Modelled substitutions in a nanobody directed at the regulatory protein MarR of Mycolicibacterium brisbanense

The target is the regulatory protein MarR from Mycolicibacterium brisbanense, and the binder is a nanobody. Both are numbered sequentially along the chains shown here.

Target sequence: MGASVEVVGPLLDYLARRLRAELEAELMPLGLKARHMIALTVLREFGERGQSDLGHALGVDATTTVALLNDLESLRLVERRHSPQDRRRHTVVITAAERRLQDCEAIVASLECRMFDIDTGQRSQLRALSVQCAAGAADGPQAPMVTPLAGTPN

Starting nanobody, the first parent: QVQLQESGGGLVQAGGSLRLSCAASGNTFGILNSGWYRQAPGKERELVAGITSGGIALYADSVKGRFTISRDNAKNTVYLQMNSLKPEDTAVYYCAVSLSGWGFFRPAWDYWGQGTQVTVSS

Modelled complex:
């Protein structure tokens, strides 16, 4: 019997798209995208770094990195400076971005509460199930773990 | 679920070295980003090193050139090699992992270890 089961895929797809759309809408008044938020977090937490190193940490190519940094520089949240070791290379420095990052953190927290109007126990269960499902995707005979994909640049 | 166990902490003289290990067990498939945090008495927990799914290592300015993060995927273990230790490196060190690309954004860390004490005497 190819009996119909209650599928969760379409619901998860809907929730993921809604989450992305809501985050984008909430970040837009700040002039930011999620990738900007993550870039600023890396710079705050790990300090200044080479432009190419930042791009690699974000998993984006050089063209995308330049565009992202142009946006952040126009918002005066970062500066690009010539590297002391090689003046043809740039070092990216975070500037007055702490308030902007706090706003991003508040947006993420608020969005989490609005989209997942469930109690703490249910939230913990949803998180645990989501992690379990993410891990189970390669649950085949000696299936490659995500680790091989994680060790490959992309 | 994932369990993280830190080890390798202890007492060491200033200028010395320690290697911390963070062994992951359980459903470790899907771990993308890992990080080491530390918390000194009376201070907030701070991220000192992180490693991405692509193997890119990132360091806080206070430890650059002295600490090295690495990962052994076959053992599901992340290491923090700490050289040229200073008394200000004294803290409880915690590892954390993320199943998402937002692992360095604090709300996105999925699992935390219980911590291992590092004490650097002068």
């Amino acid at each position: 019997m190819g009996a119909s089961v209650e599928v969760v895929g379409p619901l998860l797809d809907y929730l993921a798209r809604r989450l992305r759309a809501e985050l984008e809408a909430e970040l837009m008044p700040l002039g930011l995208k999620a990738r900007h938020m993550i870039a600023l977090t890396v710079l705050r937490e790990f300090g200044e770094r080479g432009q190419s190193d930042l791009g690699h940490a974000l998993g984006v190519d050089a063209t995308t990195t330049v565009a992202l940094l142009n946006d952040l520089e126009s918002l005066r949240l970062v500066e690009r400076r010539h590297s002391p070791q090689d003046r043809r290379r740039h070092t990216v420095v975070i500037t007055a971005a702490e308030r902007r990052l706090q706003d991003c953190e508040a947006i993420v927290a608020s969005l989490e509460c609005r989209m997942f109007d469930i109690d703490t126990g249910q939230r913990s269960q949803l998180r645990a199930l989501s992690v379990q499902c993410a891990a189970g995707a390669a649950d085949g005979p000696q299936a490659p773990m995500v680790t091989p994909l994680a060790g490959t640049p992309n | 679920q994932v369990q993280l166990q830190e080890s390798g902490g202890g007492l060491v003289q200033a200028g010395g070295s320690l290697r911390l290990s963070c062994a992951a067990s359980g459903n470790t498939f899907g771990i993308l980003n890992s990080g080491w945090y530390r918390q000194a008495p009376g201070k907030e927990r701070e991220l000192v090193a992180g490693i991405t799914s692509g193997g890119i290592a990132l360091y806080a300015d206070s430890v650059k050139g002295r600490f090295t993060i690495s990962r052994d995927n076959a053992k599901n273990t992340v290491y923090l090699q700490m050289n040229s230790l200073k008394p200000e490196d004294t803290a409880v060190y915690y590892c954390a992992v993320s199943l998402s690309g937002w692992g360095f954004f604090r709300p996105a860390w999925d699992y935390w270890g219980q911590g291992t004490q590092v004490t650097v005497s002068s």

The structures and the binding outcomes described below are all computed, best taken as reasonable estimates from a prediction model, and none has been measured.

Step 1 tests p.Thr52Lys in CDR2 with p.Asp110Pro in CDR3. The double variant is predicted to bind the target worse than the parent, which is retained. In the parent, Thr52 only grazes target Ala57, whereas Asp110 forms a salt bridge with target Arg127, packs against it and hydrogen-bonds to it through its backbone. The variant's placement is not predicted with confidence, so its new contacts cannot be read. Proline has no charge to offer Arg127, and its rigidity may also disturb the loop.

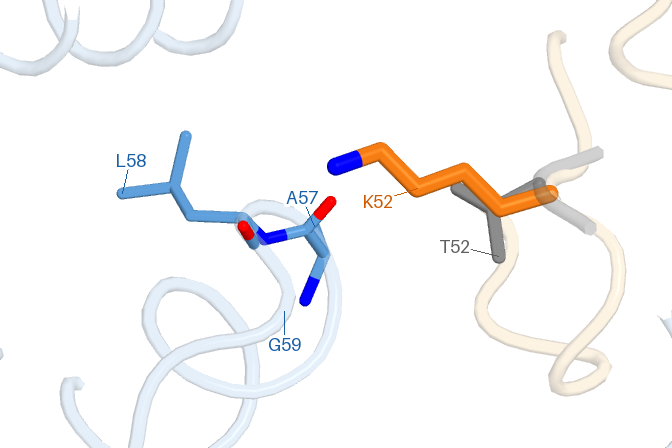
Close-up of p.Thr52Lys laid onto the earlier design's pose, with the old side chain in gray, the new one in orange and target residues Ala57, Leu58 and Gly59 in blue. Dashes in these pictures mark polar contacts in a single prediction; some don't hold up in repeat predictions, and the text doesn't count them.

Step 2 combines p.Gly30Asn in CDR1, p.Ile56Leu in CDR2 and p.Phe104Trp in CDR3. Computed triple variant vs. the parent: negative for binding, and the parent stands. Gly30 has no lasting contact with the target, Ile56 packs on target His56 and Ala57, and Phe104 stacks against target Phe46. No reliable pose is available for the variant. The larger tryptophan may be a poor fit where phenylalanine sat, although the effects of the three substitutions cannot be separated.

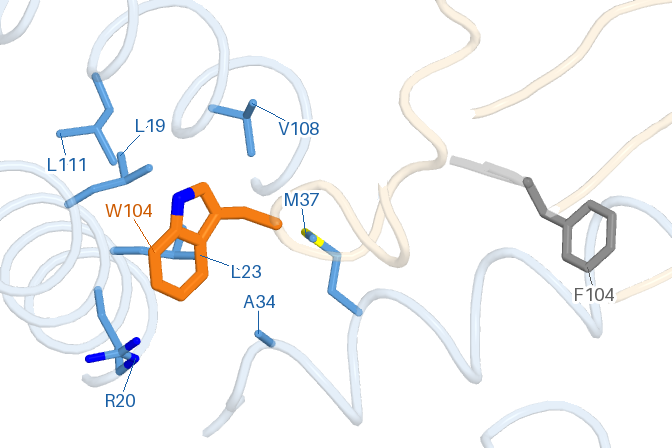
Close-up of p.Phe104Trp laid onto the earlier design's pose, with target residues including Leu19, Leu23, Met37 and Val108.

Step 3 introduces p.Phe29Leu and p.Leu32Tyr in CDR1, p.Gly55Glu in CDR2 and p.Phe105Val in CDR3. The binder bearing all four is predicted to stick to the target less well than the parent, which is kept. Leu32 and Gly55 make no lasting contact in the parent. Phe29 packs on target Ala135 and Ala138, and Phe105 on target Met37, Thr41, Glu105 and Val108. The model does not settle on a dependable pose for the variant. A plausible contributor is the small valine, which covers less of the surface that Phe105 occupies.

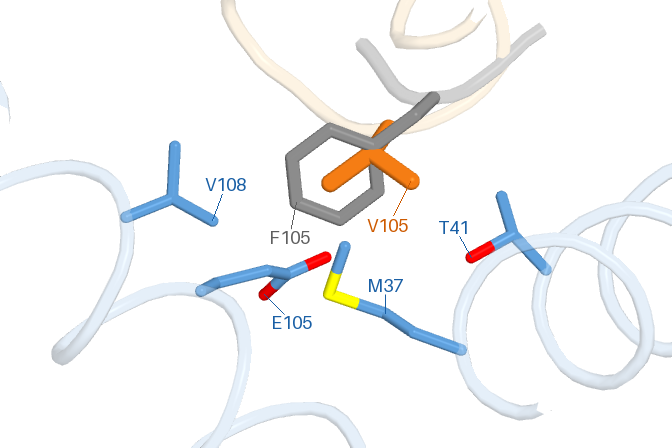
Close-up of p.Phe105Val, with target residues Met37, Thr41, Glu105 and Val108.

Step 4 pairs p.Phe29Leu in CDR1 with p.Leu58Ile in CDR2. After this pair of substitutions, the binder is predicted to hold on to the target more loosely than the parent does, and the parent is unchanged. Phe29 packs on target Ala135 and Ala138, and Leu58 on target Phe46 and Ala57. Both replacements remain hydrophobic, and the variant's pose is too uncertain to compare. The contacts therefore do not explain the loss.

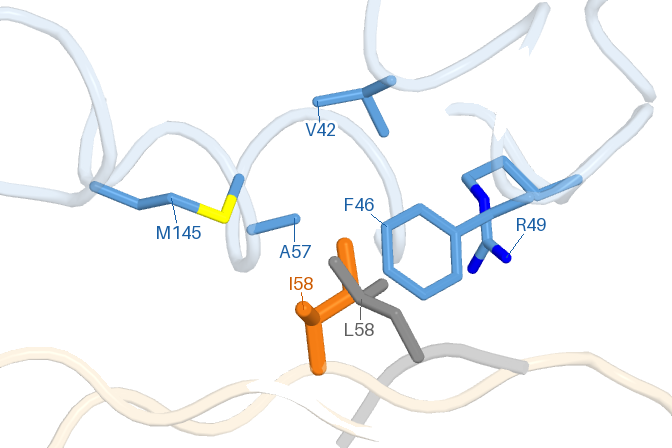
Close-up of p.Leu58Ile, with target residues Val42, Phe46, Arg49, Ala57 and Met145.

Step 5 joins p.Phe29Ile in CDR1, p.Gly50Phe in CDR2 and p.Phe104Leu in CDR3. This variant is predicted to bind the target worse than the parent, which remains in place. Beyond the Phe29 contacts already described, the parent has Gly50 lightly touching target Phe46 and Phe104 packed on that same residue. The variant yields no trustworthy pose. Leucine lacks the aromatic ring that Phe104 presents to Phe46, which may account for part of the result.

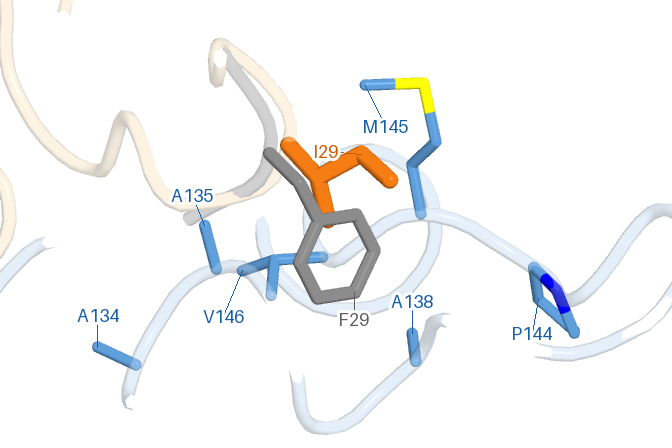
Close-up of p.Phe29Ile laid onto the earlier design's pose, with target residues including Ala134, Ala135, Ala138 and Met145.

Step 6 brings together p.Phe29Leu in CDR1 and p.Gly50Asn, p.Gly54Lys and p.Tyr59Trp in CDR2. Computed quadruple variant vs. the parent: negative for binding, so the parent is retained. Gly54 has no lasting target contact, while Gly50 lightly touches target Phe46, and Tyr59 does the same to Phe46 and Arg49. No confident placement emerges for the variant. Asparagine puts a polar side chain beside the aromatic Phe46, a possible but unisolated cause.

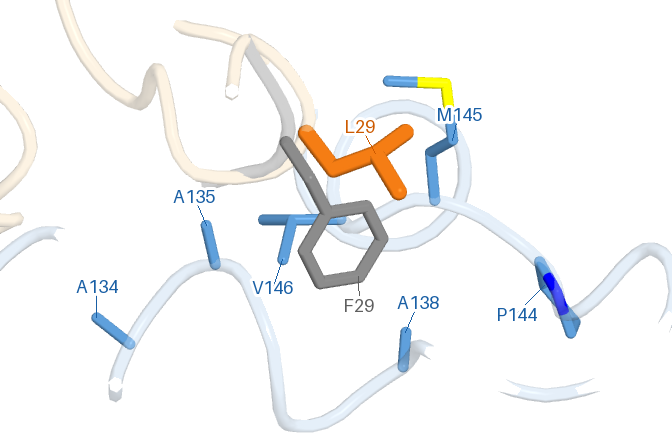
Close-up of p.Phe29Leu laid onto the earlier design's pose, with target residues including Ala134, Ala135, Ala138 and Met145.

Step 7 applies p.Thr28Val in CDR1, p.Ser53Asn and p.Leu58Ile in CDR2, and p.Asp110His in CDR3. The binder bearing these four is predicted to stick to the target about as well as the parent, which is not replaced. Here the pose is readable, though shifted. His110 still packs on target Arg127 but loses the salt bridge and the backbone hydrogen bond. Ile58 keeps target Phe46 and exchanges Ala57 for Arg49, Asn53 packs on Ala143, and Val28, like Thr28, makes no lasting contact. Elsewhere, Ile31 gains Ala138 and the Tyr59 backbone hydrogen-bonds to Arg49, while Phe29 loses Ala135 and Lys64 its hydrogen bond to the backbone of Phe46. The gains and losses may roughly cancel.

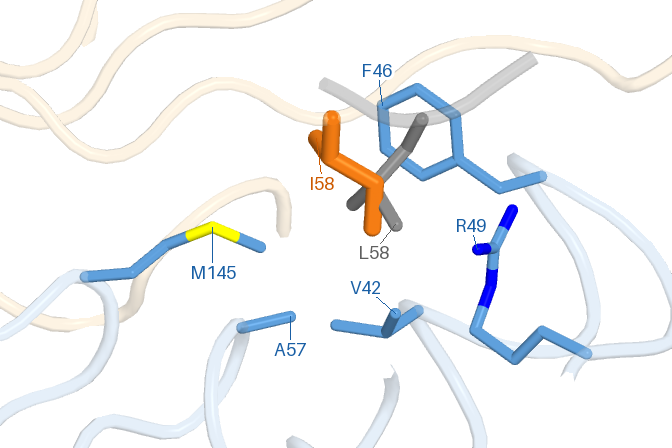
Close-up of p.Leu58Ile, with target residues Val42, Phe46, Arg49, Ala57 and Met145.

Step 8 makes two CDR3 substitutions, p.Leu99Trp and p.Asp110Ser. After them, the binder is predicted to hold on to the target much more tightly than the parent does, and the double variant becomes the new parent. Leu99 packs on target Val131; Trp99 covers both Val131 and Ala134. Ser110 gives up the salt bridge to target Arg127 but keeps the backbone hydrogen bond. The pose shifts, and Phe29 loses Ala135 while Phe105 loses Thr41. The broader hydrophobic surface of tryptophan probably helps, though neither substitution is tested alone.

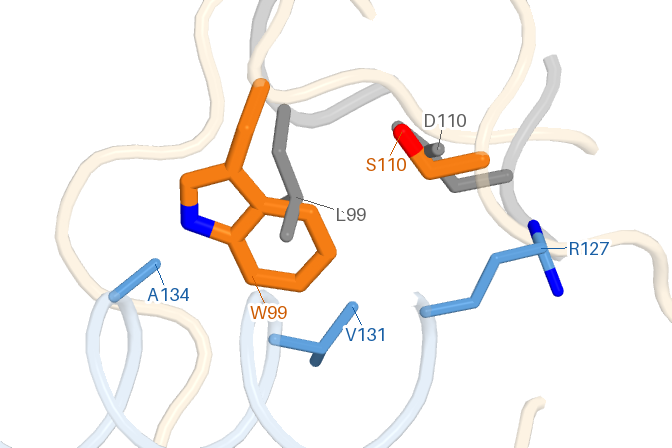
Close-up of p.Leu99Trp and p.Asp110Ser, with target residues Arg127, Val131 and Ala134.

Step 9 adds p.Phe29Ser and p.Gly30Ser in CDR1 and p.Gly54Arg in CDR2. The triple variant is predicted to bind the target better than the parent and takes its place. In this parent Phe29 only grazes target Ala134; Ser29 instead lightly touches Ala138 and Asp139, and Ser30 touches Ala134 and Ala138. Arg54 packs on target Met145, where Gly54 had no lasting contact. Pro107 also gains packing on Val108, and the Trp109 backbone gains a hydrogen bond to Arg127, while Tyr111 loses Val131. The long arginine side chain may contribute by reaching Met145, but the improvement belongs to the set.

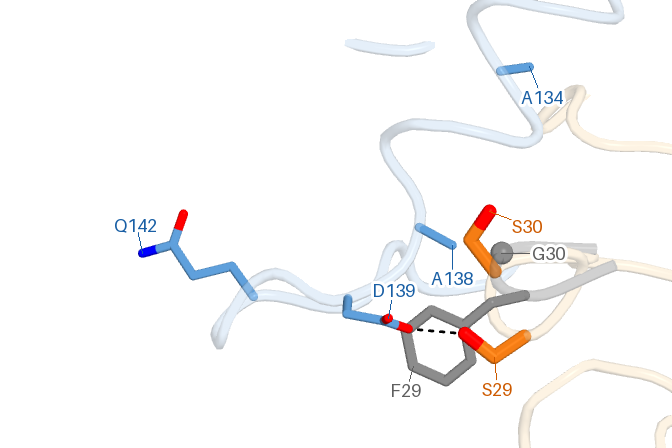
Close-up of p.Phe29Ser and p.Gly30Ser, with target residues Ala134, Ala138, Asp139 and Gln142.

Step 10 combines p.Ser29Met in CDR1, p.Ile56Asn in CDR2, and p.Phe105Leu and p.Arg106His in CDR3. Computed quadruple variant vs. the parent: strongly negative for binding, and the parent is kept. Ile56 packs on target Ala57, and Phe105 on Met37, Cys104, Glu105 and Val108. Arg106 forms a salt bridge with target Glu45, despite lying near the like-charged Arg44. The variant cannot be placed reliably. Polar asparagine is an unlikely match for the hydrophobic contact made by Ile56, which may be one of several causes.

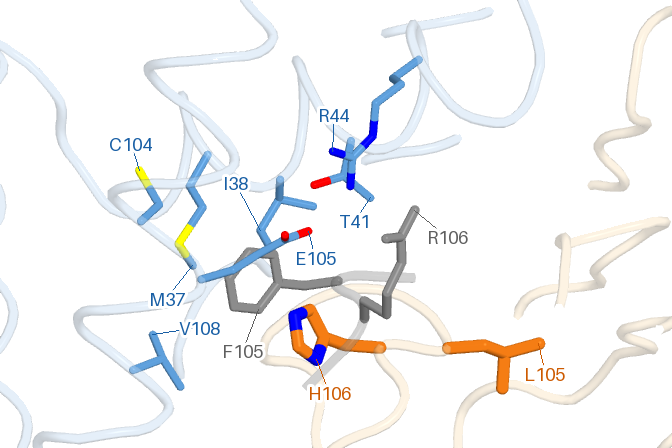
Close-up of p.Phe105Leu and p.Arg106His laid onto the earlier design's pose, with target residues including Met37, Arg44, Glu105 and Val108.

Step 11 tests p.Ser29Phe in CDR1 with p.Trp102Phe in CDR3. The binder bearing both is predicted to stick to the target much less well than the parent, which stays. Trp102 packs on target Leu23, Val108 and Leu149, whereas Phe102 retains only Leu23. Phe29 finds no lasting contact. The pose shifts: Thr28 gains Ala135 and Phe105 gains Thr41, but Val2 loses Val131, Trp99 loses Ala135 and Trp109 loses its backbone hydrogen bond to Arg127. The smaller ring of Phe102 probably covers too little hydrophobic surface.

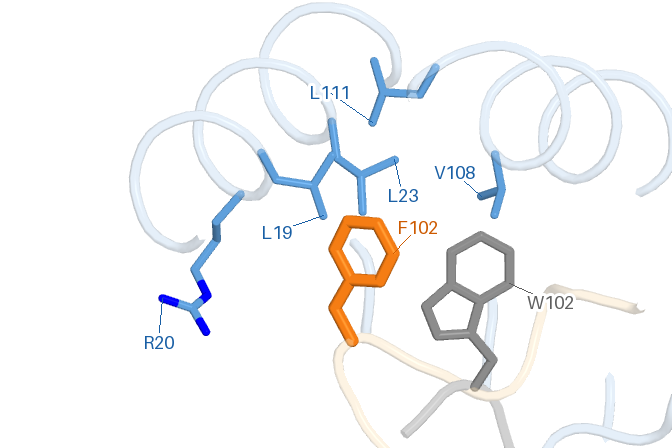
Close-up of p.Trp102Phe, the old binder laid onto the new pose, with target residues Leu19, Arg20, Leu23, Val108 and Leu111.

Step 12 introduces p.Thr28Ile in CDR1, p.Ser53Tyr in CDR2, and p.Pro107Leu and p.Tyr111Lys in CDR3. After these four substitutions, the binder is predicted to hold on to the target more tightly than the parent does, and the variant becomes the parent. Leu107 keeps the packing of Pro107 on target Glu105 and Val108 and adds Ala109. Tyr53 lightly touches Val146, replacing the Ser53 side-chain hydrogen bond to the backbone of Pro144. Ile28 and Lys111 make no lasting contact. The added hydrophobic contact at Leu107 is a plausible source of the gain, not an isolated one.

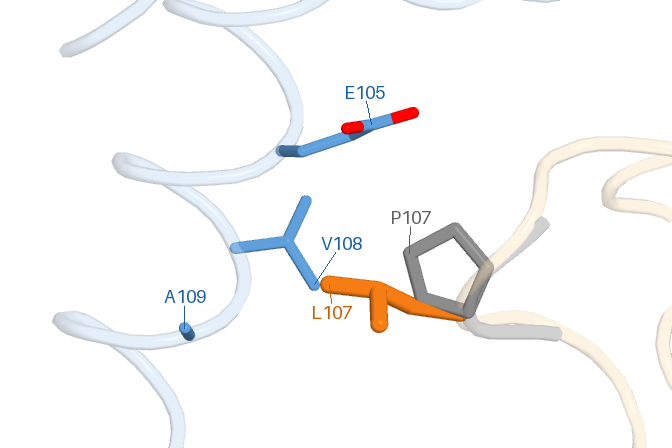
Close-up of p.Pro107Leu, with target residues Glu105, Val108 and Ala109.

Step 13 joins p.Leu58Met in CDR2 with p.Gly101Met, p.Leu107Lys and p.Trp109Asp in CDR3. This variant is predicted to bind the target much worse than the parent, which is retained. Leu58 packs on target Phe46 and Ala57, and Leu107 on Glu105, Val108 and Ala109. Gly101 shares a backbone-to-backbone hydrogen bond with target Leu149, and Trp109 grazes Arg127. The variant has no dependable pose. Charged Lys107 would face the hydrophobic Val108 and Ala109, a possible penalty even with acidic Glu105 nearby.

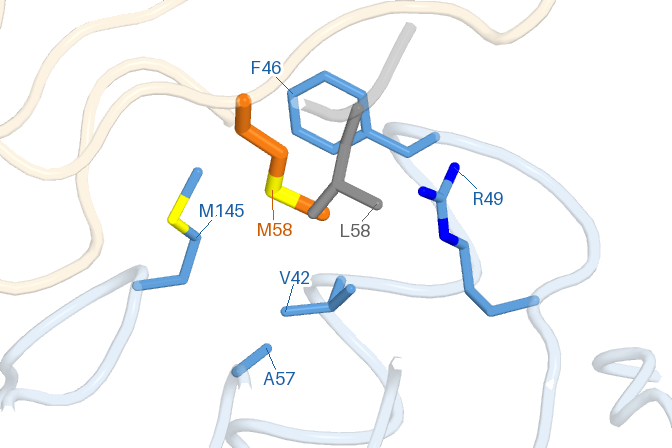
Close-up of p.Leu58Met, with target residues Val42, Phe46, Arg49, Ala57 and Met145.

Step 14 pairs p.Tyr53Ser in CDR2 with p.Gly101Ala in CDR3. Computed double variant vs. the parent: flat for binding, and the parent is not replaced. Ser53 exchanges the light touch on target Val146 for a backbone hydrogen bond to Gln142. Ala101 loses the backbone hydrogen bond with Leu149 but brushes Ile38, Pro144, Met145, Val146 and Thr147. Arg54 also gains packing on Gln142, and Phe104 on Met145. These new contacts may offset the lost bond, and alanine is small enough to add little bulk.

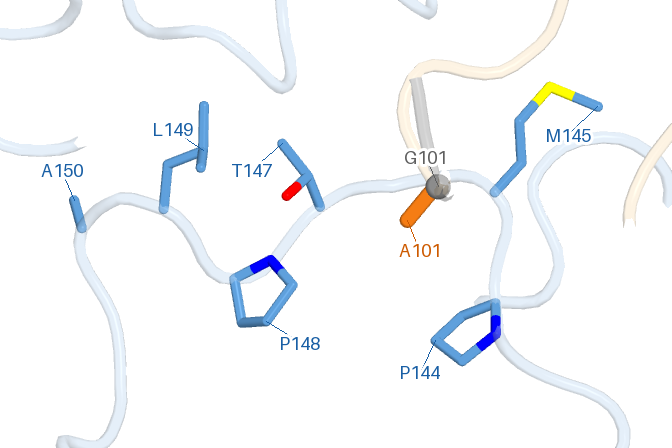
Close-up of p.Gly101Ala, with target residues including Pro144, Met145, Pro148 and Leu149.

Step 15 combines p.Gly50Phe in CDR2 with p.Gly101Ile in CDR3. The binder bearing both is predicted to stick to the target much less well than the parent, which remains. Gly50 lightly touches target Phe46, and Gly101 shares its backbone hydrogen bond with Leu149. No reliable pose is predicted for the variant. Both substitutions put a bulky side chain where there was none, and one or both may simply not fit.

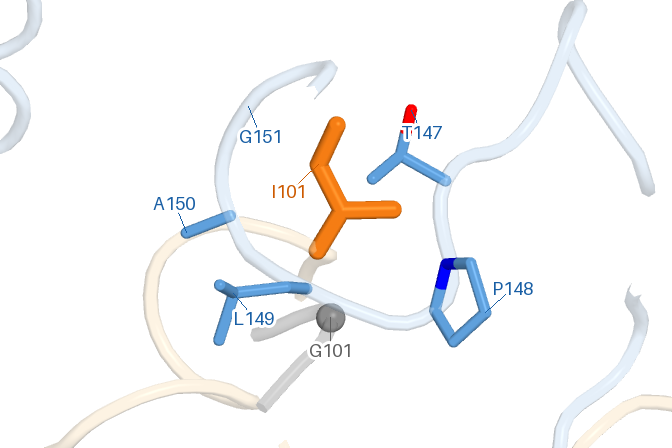
Close-up of p.Gly101Ile laid onto the earlier design's pose, with target residues including Thr147, Pro148, Leu149 and Ala150.

Step 16 makes two CDR3 substitutions, p.Gly101Arg and p.Phe105Leu. After them, the binder is predicted to hold on to the target much more loosely than the parent does, and the parent is unchanged. Arg101 packs on target Val146 and Pro148 but loses the backbone hydrogen bond with Leu149. Leu105 keeps Met37 and Val108 but loses Ile38 and Glu105, and Trp102 loses Met37. Leucine's smaller, non-aromatic side chain probably covers this surface less well, though Arg101 may share the blame.

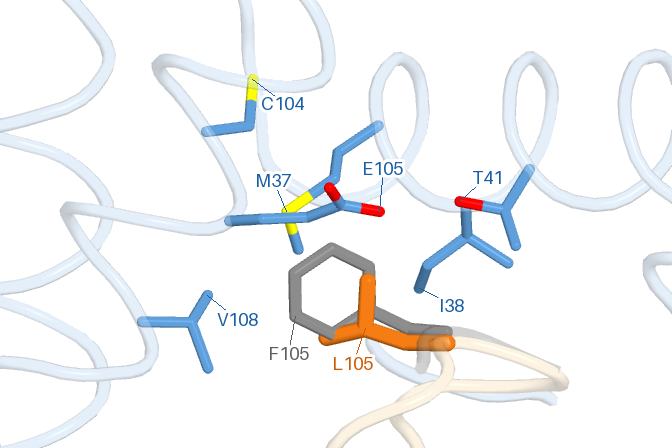
Close-up of p.Phe105Leu, with target residues including Met37, Ile38, Glu105 and Val108.

Step 17 tests p.Ser29Asn in CDR1 with p.Gly103Asp in CDR3. The double variant is predicted to bind the target much worse than the parent, which is kept. Both parent residues make only slight contacts, Ser29 with target Gln142 and Gly103 with Ile38. The variant's position on the target is left uncertain. Asp103 would bring a negative charge close to hydrophobic Ile38, which may be unfavorable.

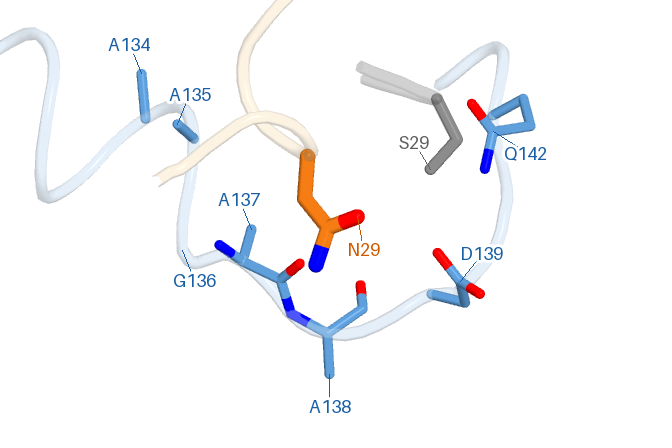
Close-up of p.Ser29Asn laid onto the earlier design's pose, with target residues including Ala134, Ala138, Asp139 and Gln142.

Step 18 pairs p.Ser29Tyr in CDR1 with p.Arg106Leu in CDR3. Computed double variant vs. the parent: strongly negative for binding, and the parent stands. Ser29 lightly touches target Gln142, while Arg106 packs on Glu105 and forms a salt bridge with it. The variant has no confident pose. Uncharged Leu106 cannot form that salt bridge, a likely contributor alongside any effect of Tyr29.

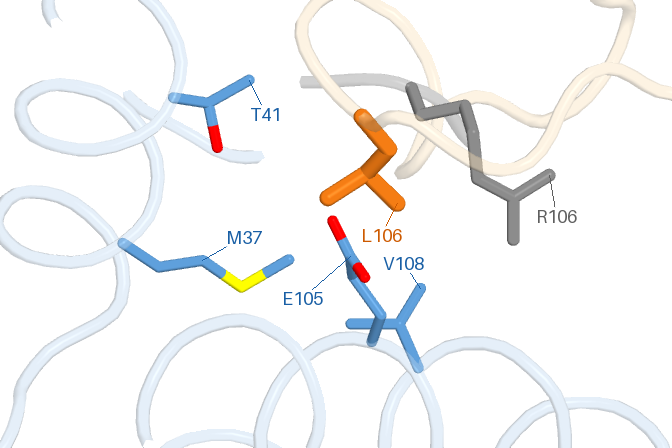
Close-up of p.Arg106Leu, with target residues Met37, Thr41, Glu105 and Val108.

The best design overall is therefore the parent established in step 12, predicted to bind far better than the starting nanobody. It carries p.Thr28Ile, p.Phe29Ser, p.Gly30Ser, p.Ser53Tyr, p.Gly54Arg, p.Leu99Trp, p.Pro107Leu, p.Asp110Ser and p.Tyr111Lys.

Final nanobody: QVQLQESGGGLVQAGGSLRLSCAASGNISSILNSGWYRQAPGKERELVAGITYRGIALYADSVKGRFTISRDNAKNTVYLQMNSLKPEDTAVYYCAVSWSGWGFFRLAWSKWGQGTQVTVSS

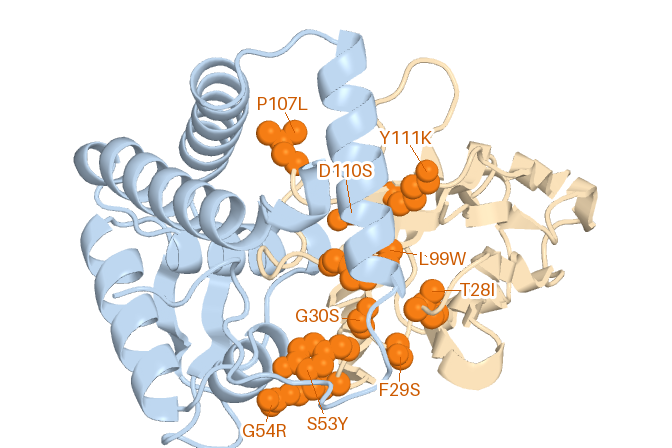
The whole final complex, with the target in pale blue, the binder in pale orange and the side chains that differ from the start as orange spheres.

Taken together, the predictions favor a binder that meets this target mainly through a hydrophobic CDR3. Position 99 favors tryptophan, which packs on target Val131, Ala134 and Ala135. Position 102 also favors tryptophan, over target Leu23, Met37, Val108 and Leu149, and position 105 favors phenylalanine, over Met37, Ile38, Glu105 and Val108. Phenylalanine at 104 suits target Phe46; both replacements tried there accompany losses. Leucine at 107 is favored beside Val108 and Ala109, and arginine at 106 pairs with acidic Glu105. In CDR2, Ile56 and Leu58 supply hydrophobic contacts around Ala57 and Phe46, with isoleucine at 58 tolerated in one combination and not in another.

Position 110 does not appear to need its original acid: serine keeps the backbone hydrogen bond to Arg127 in a much improved pair, and histidine occurs in a neutral set. Serine at 29 belongs to the best design, and every larger replacement tried for it accompanies a large loss, always with another substitution present. Arginine at 54 comes with a gain, yet lysine there sits in a losing set, so positive charge alone is not a rule.

The predictions advise against bulk at Gly50 and Gly101, although alanine at 101 is tolerated, and against an acid at Gly103. They also disfavor trimming the large aromatic residues of CDR3 or placing polar groups against the hydrophobic patches. Because every step combines substitutions, these remain preferences of whole sets, and single-substitution tests would be needed to assign each effect.